Client: A phenylalanine sits on a strand beside the main helix of my target site, in a dodecin domain-containing protein from an Acidimicrobiia bacterium.

The target is: MNAVTKTVRLSGGSERSIEDAISTVLARAATSIEDIASFEIVRVGGEVSPSGVPSSYDVTLDITFNVRENP

My starting nanobody is: QVQLQESGGGLVQAGGSLRLSCAASGRLSGGVILGWYRQAPGKERELVATILRDGLTKYADSVRGRFTIARDNAKNTVYLQMNSLNPEDTAVYYCNARQWSFARGRFVDYWGQGTQVTVSS

Modelled complex:
């Protein structure tokens, strides 16, 4: 299928894991975007607690979806 | 890997109310989208409502203001409160869990068996 696509850049985070941060951003995007085809990680980061343990993770994703042809 | 079990369907008169429940078990992602879909005879399955873990909701236009979706994260249970029912709401209602699968590189859907809601005039 040679559909036209659009890409949006979204950020979000998680206190649990990078995978959870990605999943959370994708779930939020899916509330308004019907046909998400793929994502790419633009950036992964996080905070580290005073004890030296990662305390949060944040991601920035480029999310690509197919554009519907019908008005 | 995710199992869903609906309850609460039945026969109700127009103008009445009904509450559906769905217990979810298995490996639920923090990004899981829980929701309800319905399918009337001869029609395609359609979205009714969804809810995210943080409480963000979305409703189909045809049910906005009449139906309320809620979830109990501790029990992994999602509810659909249906008020002001009319015969057009007659359908099989399906509980749904939708989440991103890293192994498959796509969203995957898990479905319950469905519960019949019949609204009589």
């Amino acid at each position: 299928m040679n559909a036209v696509t659009k890409t949006v850049r979204l950020s979000g985070g998680s206190e649990r894991s990078i995978e959870d941060a990605i999943s959370t951003v994708l779930a939020r995007a899916a509330t308004s975007i019907e046909d998400i085809a793929s994502f790419e990680i633009v950036r992964v980061g996080g905070e580290v607690s005073p004890s030296g343990v990662p305390s949060s993770y944040d991601v920035t994703l480029d999310i690509t979806f197919n554009v519907r042809e019908n008005p | 890997q995710v199992q869903l079990q609906e309850s609460g369907g039945g026969l109700v008169q127009a103008g009445g109310s009904l509450r559906l429940s769905c217990a979810a078990s298995g490996r639920l992602s923090g990004g899981v989208i829980l929701g309800w879909y319905r399918q009337a005879p001869g029609k395609e399955r359609e979205l009714v409502a969804t809810i995210l873990r943080d409480g963000l909701t979305k409703y189909a236009d045809s049910v906005r203001g009449r139906f309320t979706i809620a979830r109990d994260n501790a029990k992994n249970t999602v509810y659909l409160q249906m008020n002001s029912l009319n015969p057009e709401d007659t359908a099989v209602y399906y509980c749904n869990a939708r989440q991103w699968s890293f192994a498959r590189g796509r969203f995957v859907d898990y479905w319950g068996q469905g519960t019949q809601v019949t609204v009589s005039s």

Consultant: All structures and outcomes here are computed, and none is backed by experiment. Numbering runs sequentially along each chain. That phenylalanine is the target's Phe39, and the helix includes Glu19 through Thr31. Each variant mutates the nanobody and is compared with the incumbent, the best design so far.

Client: What about Leu56 to Pro in CDR2 with Trp100 to Phe in CDR3?

Consultant: Leu56 rests against target Arg28, and Trp100 against Leu26 and Phe39. The pair is expected to hurt badly, leaving no reliable binding mode. Proline may distort the loop, or the smaller ring may cover too little.

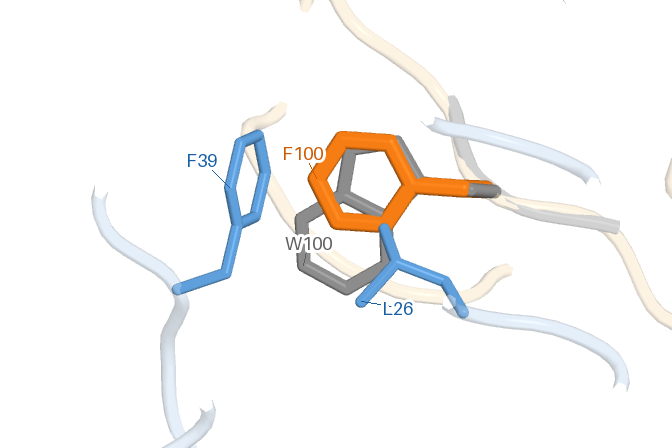
Trp100 to Phe near Leu26 and Phe39, with the old side chain gray, the new orange and target residues blue. Only one of the repeated predictions is pictured each time, with dashes for its possible hydrogen bonds; the text follows the consensus of the predictions, so the two can differ.

Client: Lys58 to Asn, in CDR2?

Consultant: Lys58 hydrogen-bonds to the backbone of target Thr31. The mutation is expected to make little difference. Asparagine makes no lasting contact, so that bond seems dispensable.

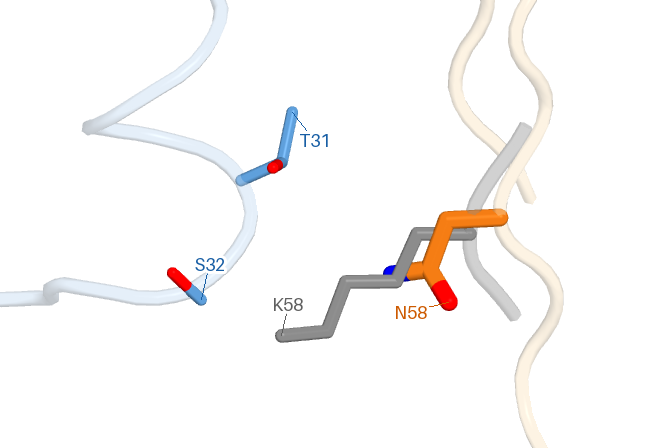
Lys58 to Asn near target Thr31 and Ser32.

Client: Gly31 to Ala in CDR1, plus Phe102 to Thr in CDR3?

Consultant: Gly31 grazes target Asp20, Ser23, Thr24 and Ala27, while Phe102 lies on Glu19 and Ile22. Together they are expected to hurt severely. No convincing complex emerges, perhaps through crowding at 31 or lost ring packing at 102.

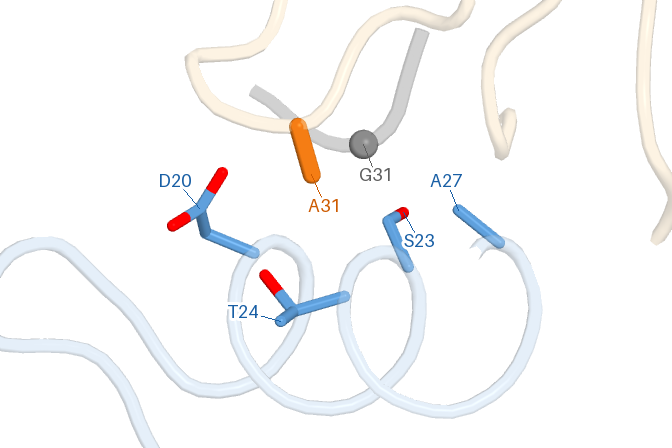
Gly31 to Ala beside target Asp20, Ser23, Thr24 and Ala27.

Client: And Leu56 to Phe?

Consultant: The leucine touches only target Arg28. This is expected to help, and it becomes the incumbent. Phe56 reaches Thr31 too, probably because a flat ring spans more of the helix. Binder Arg53 also gains a hydrogen bond to target Thr24, and Phe102 meets Phe39.

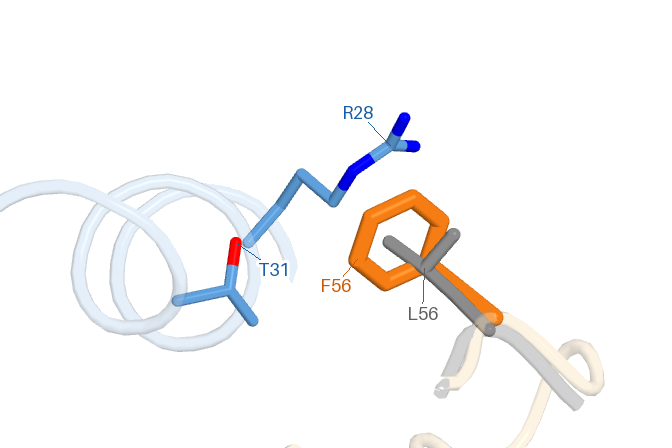
Leu56 to Phe against target Arg28 and Thr31.

Client: Arg53 to Ser, in CDR2?

Consultant: Arg53 forms a salt bridge with target Asp20 and bonds to Thr24, while pressing against the similarly charged Arg16. Replacing it is expected to hurt. Serine is presumably too short to keep those links, and CDR3 loses packing on target Phe39 and Ile36.

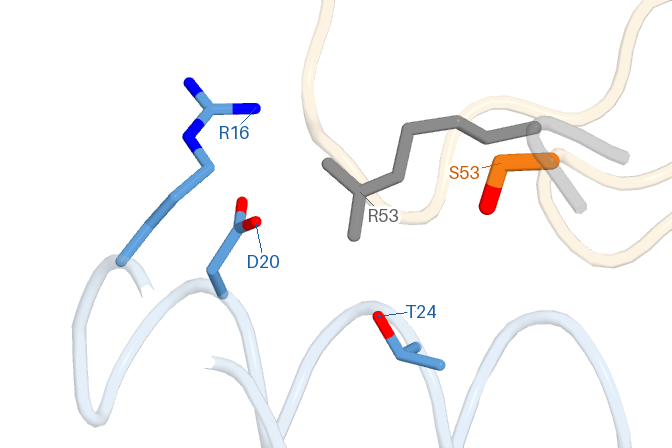
Arg53 to Ser near target Arg16, Asp20 and Thr24.

Client: Phe56 to His with Phe102 to Met?

Consultant: Phe56 covers target Arg28 and Thr31, and Phe102 covers Glu19, Ile22 and Phe39. This variant is expected to hurt greatly. Methionine keeps its partners while histidine only brushes its own, which hints at position 56 without isolating it.

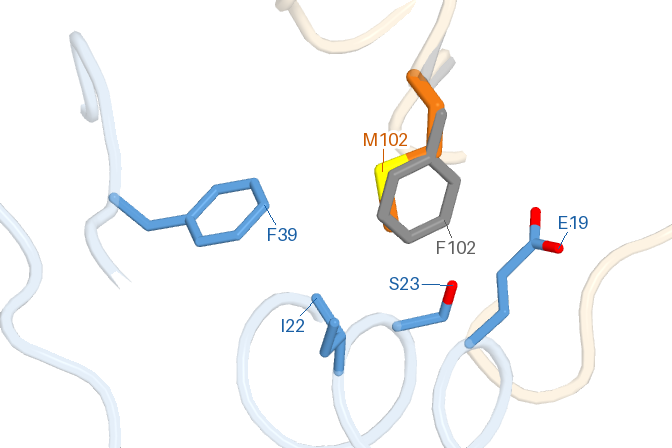
Phe102 to Met among target Glu19, Ile22, Ser23 and Phe39.

Client: How about Leu52 to Thr with Arg53 to Tyr?

Consultant: Leu52, in CDR2, nestles against target Ala27, Arg28 and Thr31, and Arg53 links to Asp20 and Thr24. The combination is expected to hurt a lot. Thr52 keeps only Arg28 and Tyr53 finds no stable partner, so both losses may contribute.

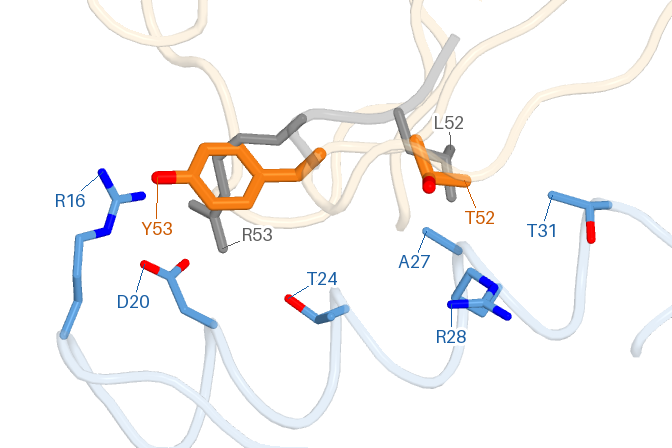
Leu52 to Thr and Arg53 to Tyr facing target Asp20, Thr24, Ala27, Arg28 and Thr31.

Client: Ile33 to Phe, in CDR1?

Consultant: Ile33 leans on target Ala27. No real change is expected. The ring adds Ala30 and Thr31, but binder Leu52 loses Thr31 and Arg53 loses Asp20 and Thr24, plausibly cancelling the gain.

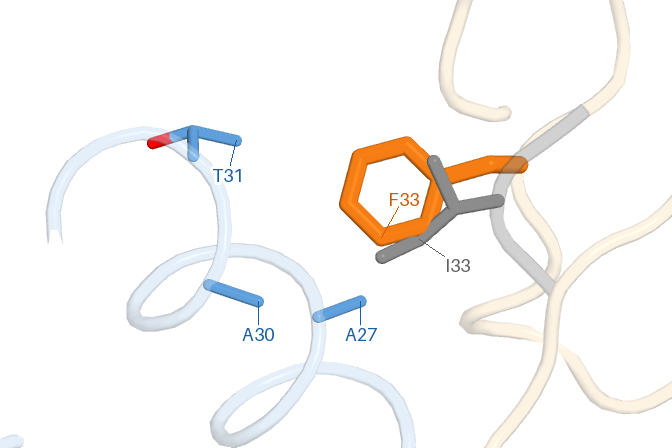
Ile33 to Phe over target Ala27, Ala30 and Thr31.

Client: Gly30 to Asp, in the same loop?

Consultant: In the incumbent, Gly30 only skims target Asp20. The variant is expected to perform much the same. Asp30 bonds to target Ser14, pairs with Arg16 and hydrogen-bonds to Asp20 through the backbone. Like charge near Asp20, and the loss of binder Arg53's polar links, may offset that.

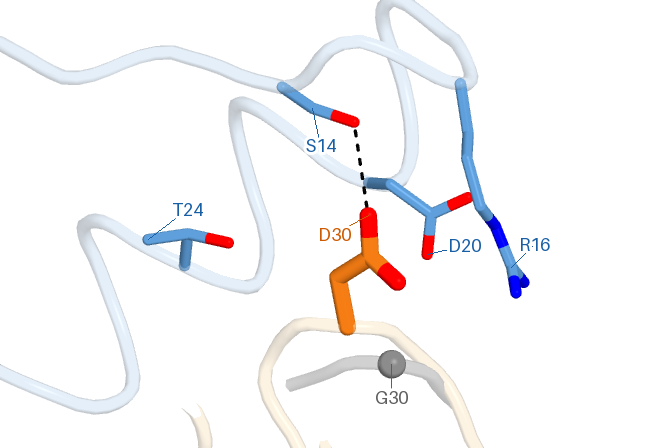
Gly30 to Asp near target Ser14, Arg16 and Asp20.

Client: Asp54 to Trp with Phe56 to Gln, both in CDR2?

Consultant: Asp54 now hardly touches target Arg28, while Phe56 rests on Arg28 and Thr31. These are expected to hurt heavily, with no dependable docking. Added bulk, lost charge or the missing ring could be responsible.

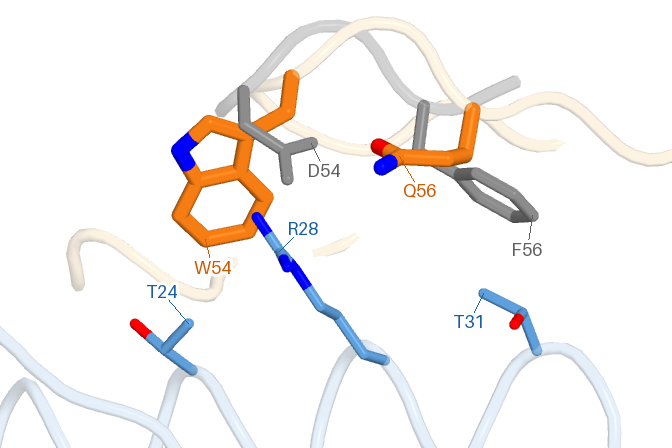
Asp54 to Trp and Phe56 to Gln near target Thr24, Arg28 and Thr31.

Client: Leu52 to Met?

Consultant: That leucine contacts target Ala27, Arg28 and Thr31. Methionine is expected to hurt considerably. It loses Thr31, while binder Arg53 loses its polar links and Phe102 leaves target Phe39. An unbranched chain may seat the helix differently.

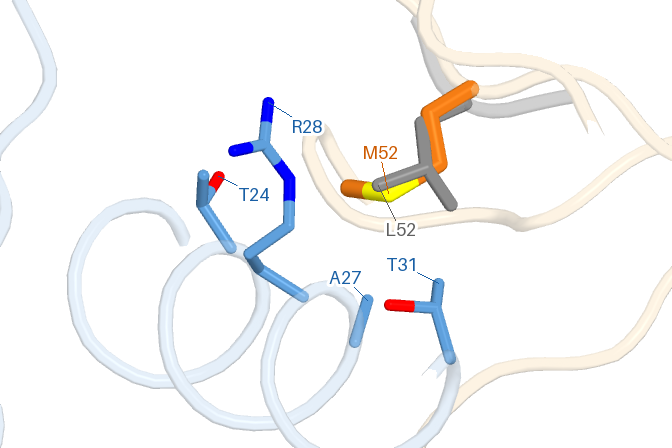
Leu52 to Met beside target Ala27, Arg28 and Thr31.

Client: Gly31 to Phe with Phe56 to Ser?

Consultant: Gly31 lies lightly along the target helix from Asp20 to Ala27, and Phe56 sits on Arg28 and Thr31. The pair is expected to hurt sharply, and no credible complex forms. A ring may not fit at 31, and serine offers little surface at 56.

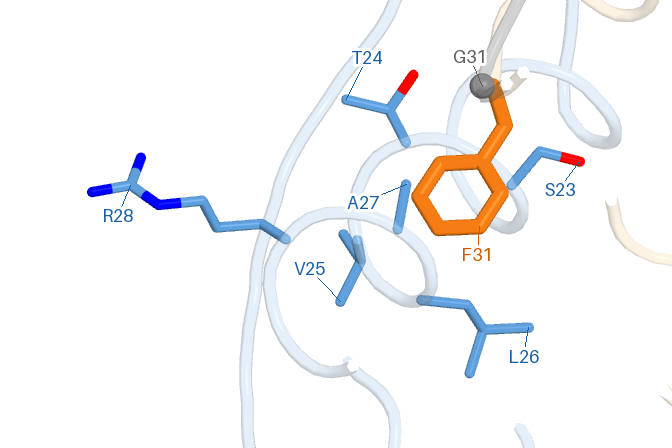
Gly31 to Phe, overlaid on the earlier design's pose, beside target Ser23 through Arg28.

Client: Gly30 to Ser with Phe56 to Tyr?

Consultant: Gly30 grazes target Asp20, and Phe56 meets Arg28 and Thr31. This one is expected to hurt. Tyrosine keeps both partners and Ser30 bonds to Asp20, but binder Arg53 loses Asp20 and Thr24. The contacts don't settle the cause.

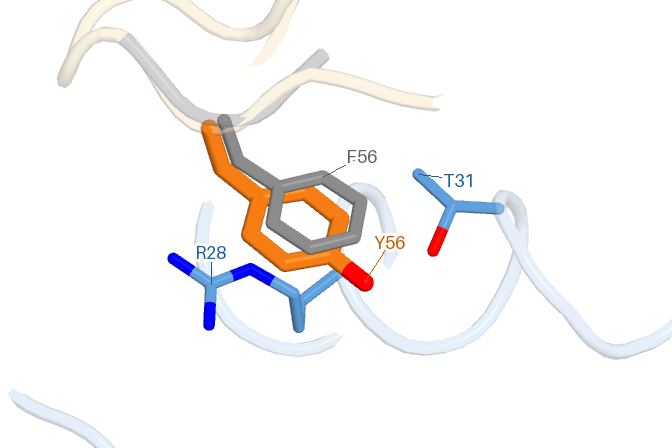
Phe56 to Tyr against target Arg28 and Thr31.

Client: Leu52 to Thr by itself?

Consultant: Again the leucine's target partners are Ala27, Arg28 and Thr31. Even alone, threonine is expected to hurt. It scarcely reaches them, suggesting that branching without length is insufficient.

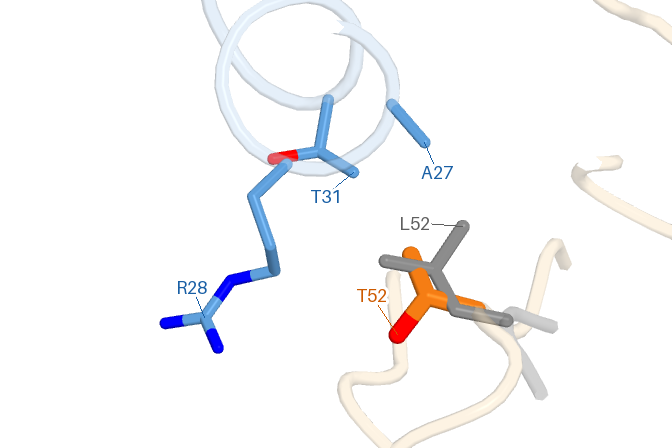
Leu52 to Thr facing target Ala27, Arg28 and Thr31.

Client: Leu52 to Asn?

Consultant: This swaps the leucine on those same residues for a similarly shaped amide. It is expected to hurt drastically. No trustworthy pose remains, probably because a polar group is costly to bury there.

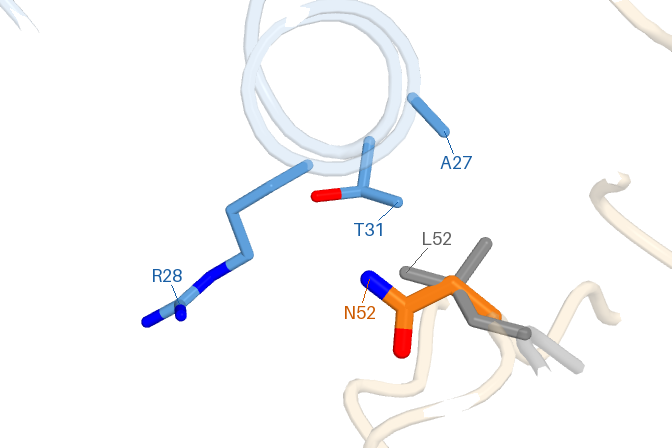
Leu52 to Asn near target Ala27, Arg28 and Thr31.

Client: Gly30 to Asp and Ile33 to Phe together?

Consultant: Gly30 skims target Asp20, and Ile33 touches Ala27. Though each is neutral alone, jointly they are expected to help, giving a new incumbent that retains Phe56. Asp30 engages target Ser14, Arg16 and Asp20, while Phe33 covers Ala27, Ala30 and Thr31. Binder Leu28 adds a backbone hydrogen bond to Arg16, and Arg53 gives up both its Asp20 salt bridge and its repulsion with Arg16. Holding both ends of the helix may steady CDR1.

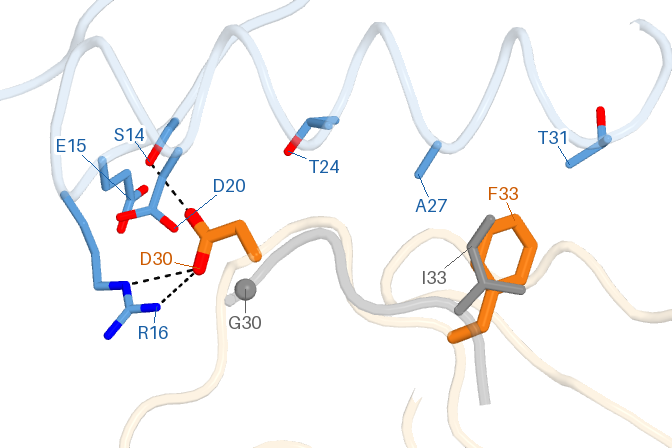
Gly30 to Asp and Ile33 to Phe along target Ser14, Arg16, Asp20, Ala27 and Thr31.

Client: Ser29 to Tyr in CDR1, with Phe56 to Tyr?

Consultant: Ser29 brushes target Arg16, Asp20 and Ser23, and Phe56 lies on Arg28 and Thr31. The variant is expected to help and takes over as incumbent. Tyr29 settles on Glu19 and Ser23, while Tyr56 keeps the same partners. Binder Arg27 now pairs with target Asp20, Gly31 makes a backbone bond to Ser23, and Trp100 reaches Ile36. Broader helix coverage may explain it, though neither mutation is isolated.

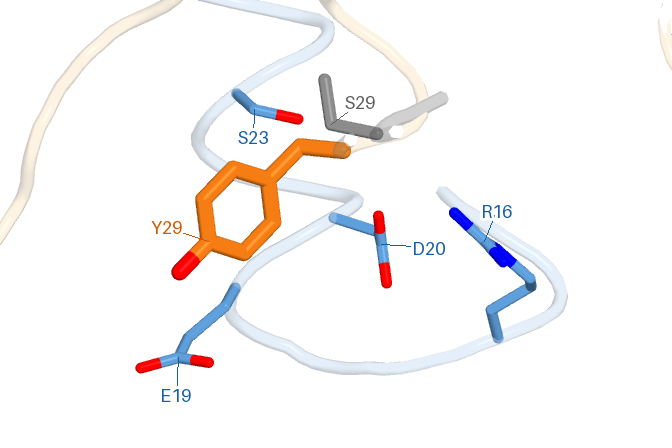
Ser29 to Tyr near target Arg16, Glu19, Asp20 and Ser23.

Client: Which design is best overall?

Consultant: That last one, carrying Tyr29, Asp30, Phe33 and Tyr56. Its predicted interface is confident and far better than the starting one.

Its sequence is: QVQLQESGGGLVQAGGSLRLSCAASGRLYDGVFLGWYRQAPGKERELVATILRDGYTKYADSVRGRFTIARDNAKNTVYLQMNSLNPEDTAVYYCNARQWSFARGRFVDYWGQGTQVTVSS

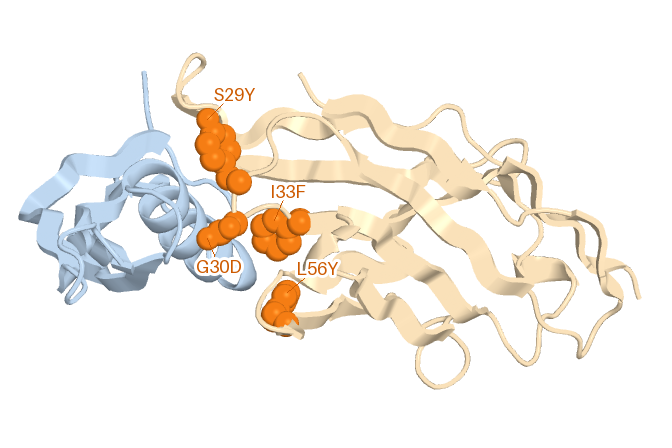
The final complex, with the target pale blue, the binder pale orange and side chains that differ from the start as orange spheres.

Client: What does this target want from a binder?

Consultant: The predictions favor broad nonpolar cover of its helix: leucine at binder position 52 on target Ala27, and phenylalanine or tyrosine at 56 over Arg28 and Thr31, with Asp54 pairing with Arg28. In CDR1 they favor Asp30 facing target Ser14 and Arg16, combined with Phe33 over Ala27, Ala30 and Thr31. The best model also sets Tyr29 on target Glu19 and Ser23, and Arg27 by Asp20.

In CDR3, Trp100, Phe102 and Phe107 cover the hydrophobic patch of target Ile22, Leu26, Ala30, Ile36 and Phe39, though none is mutated alone. Lys58 looks optional, and Arg53 seems useful at least until CDR1 takes over Asp20.

The predictions argue most directly against methionine, threonine or asparagine at 52. On the weaker evidence of paired mutations, they also discourage enlarging Gly31, putting tryptophan at 54, shrinking the rings at 100 and 102, or placing proline, serine, glutamine or histidine at 56.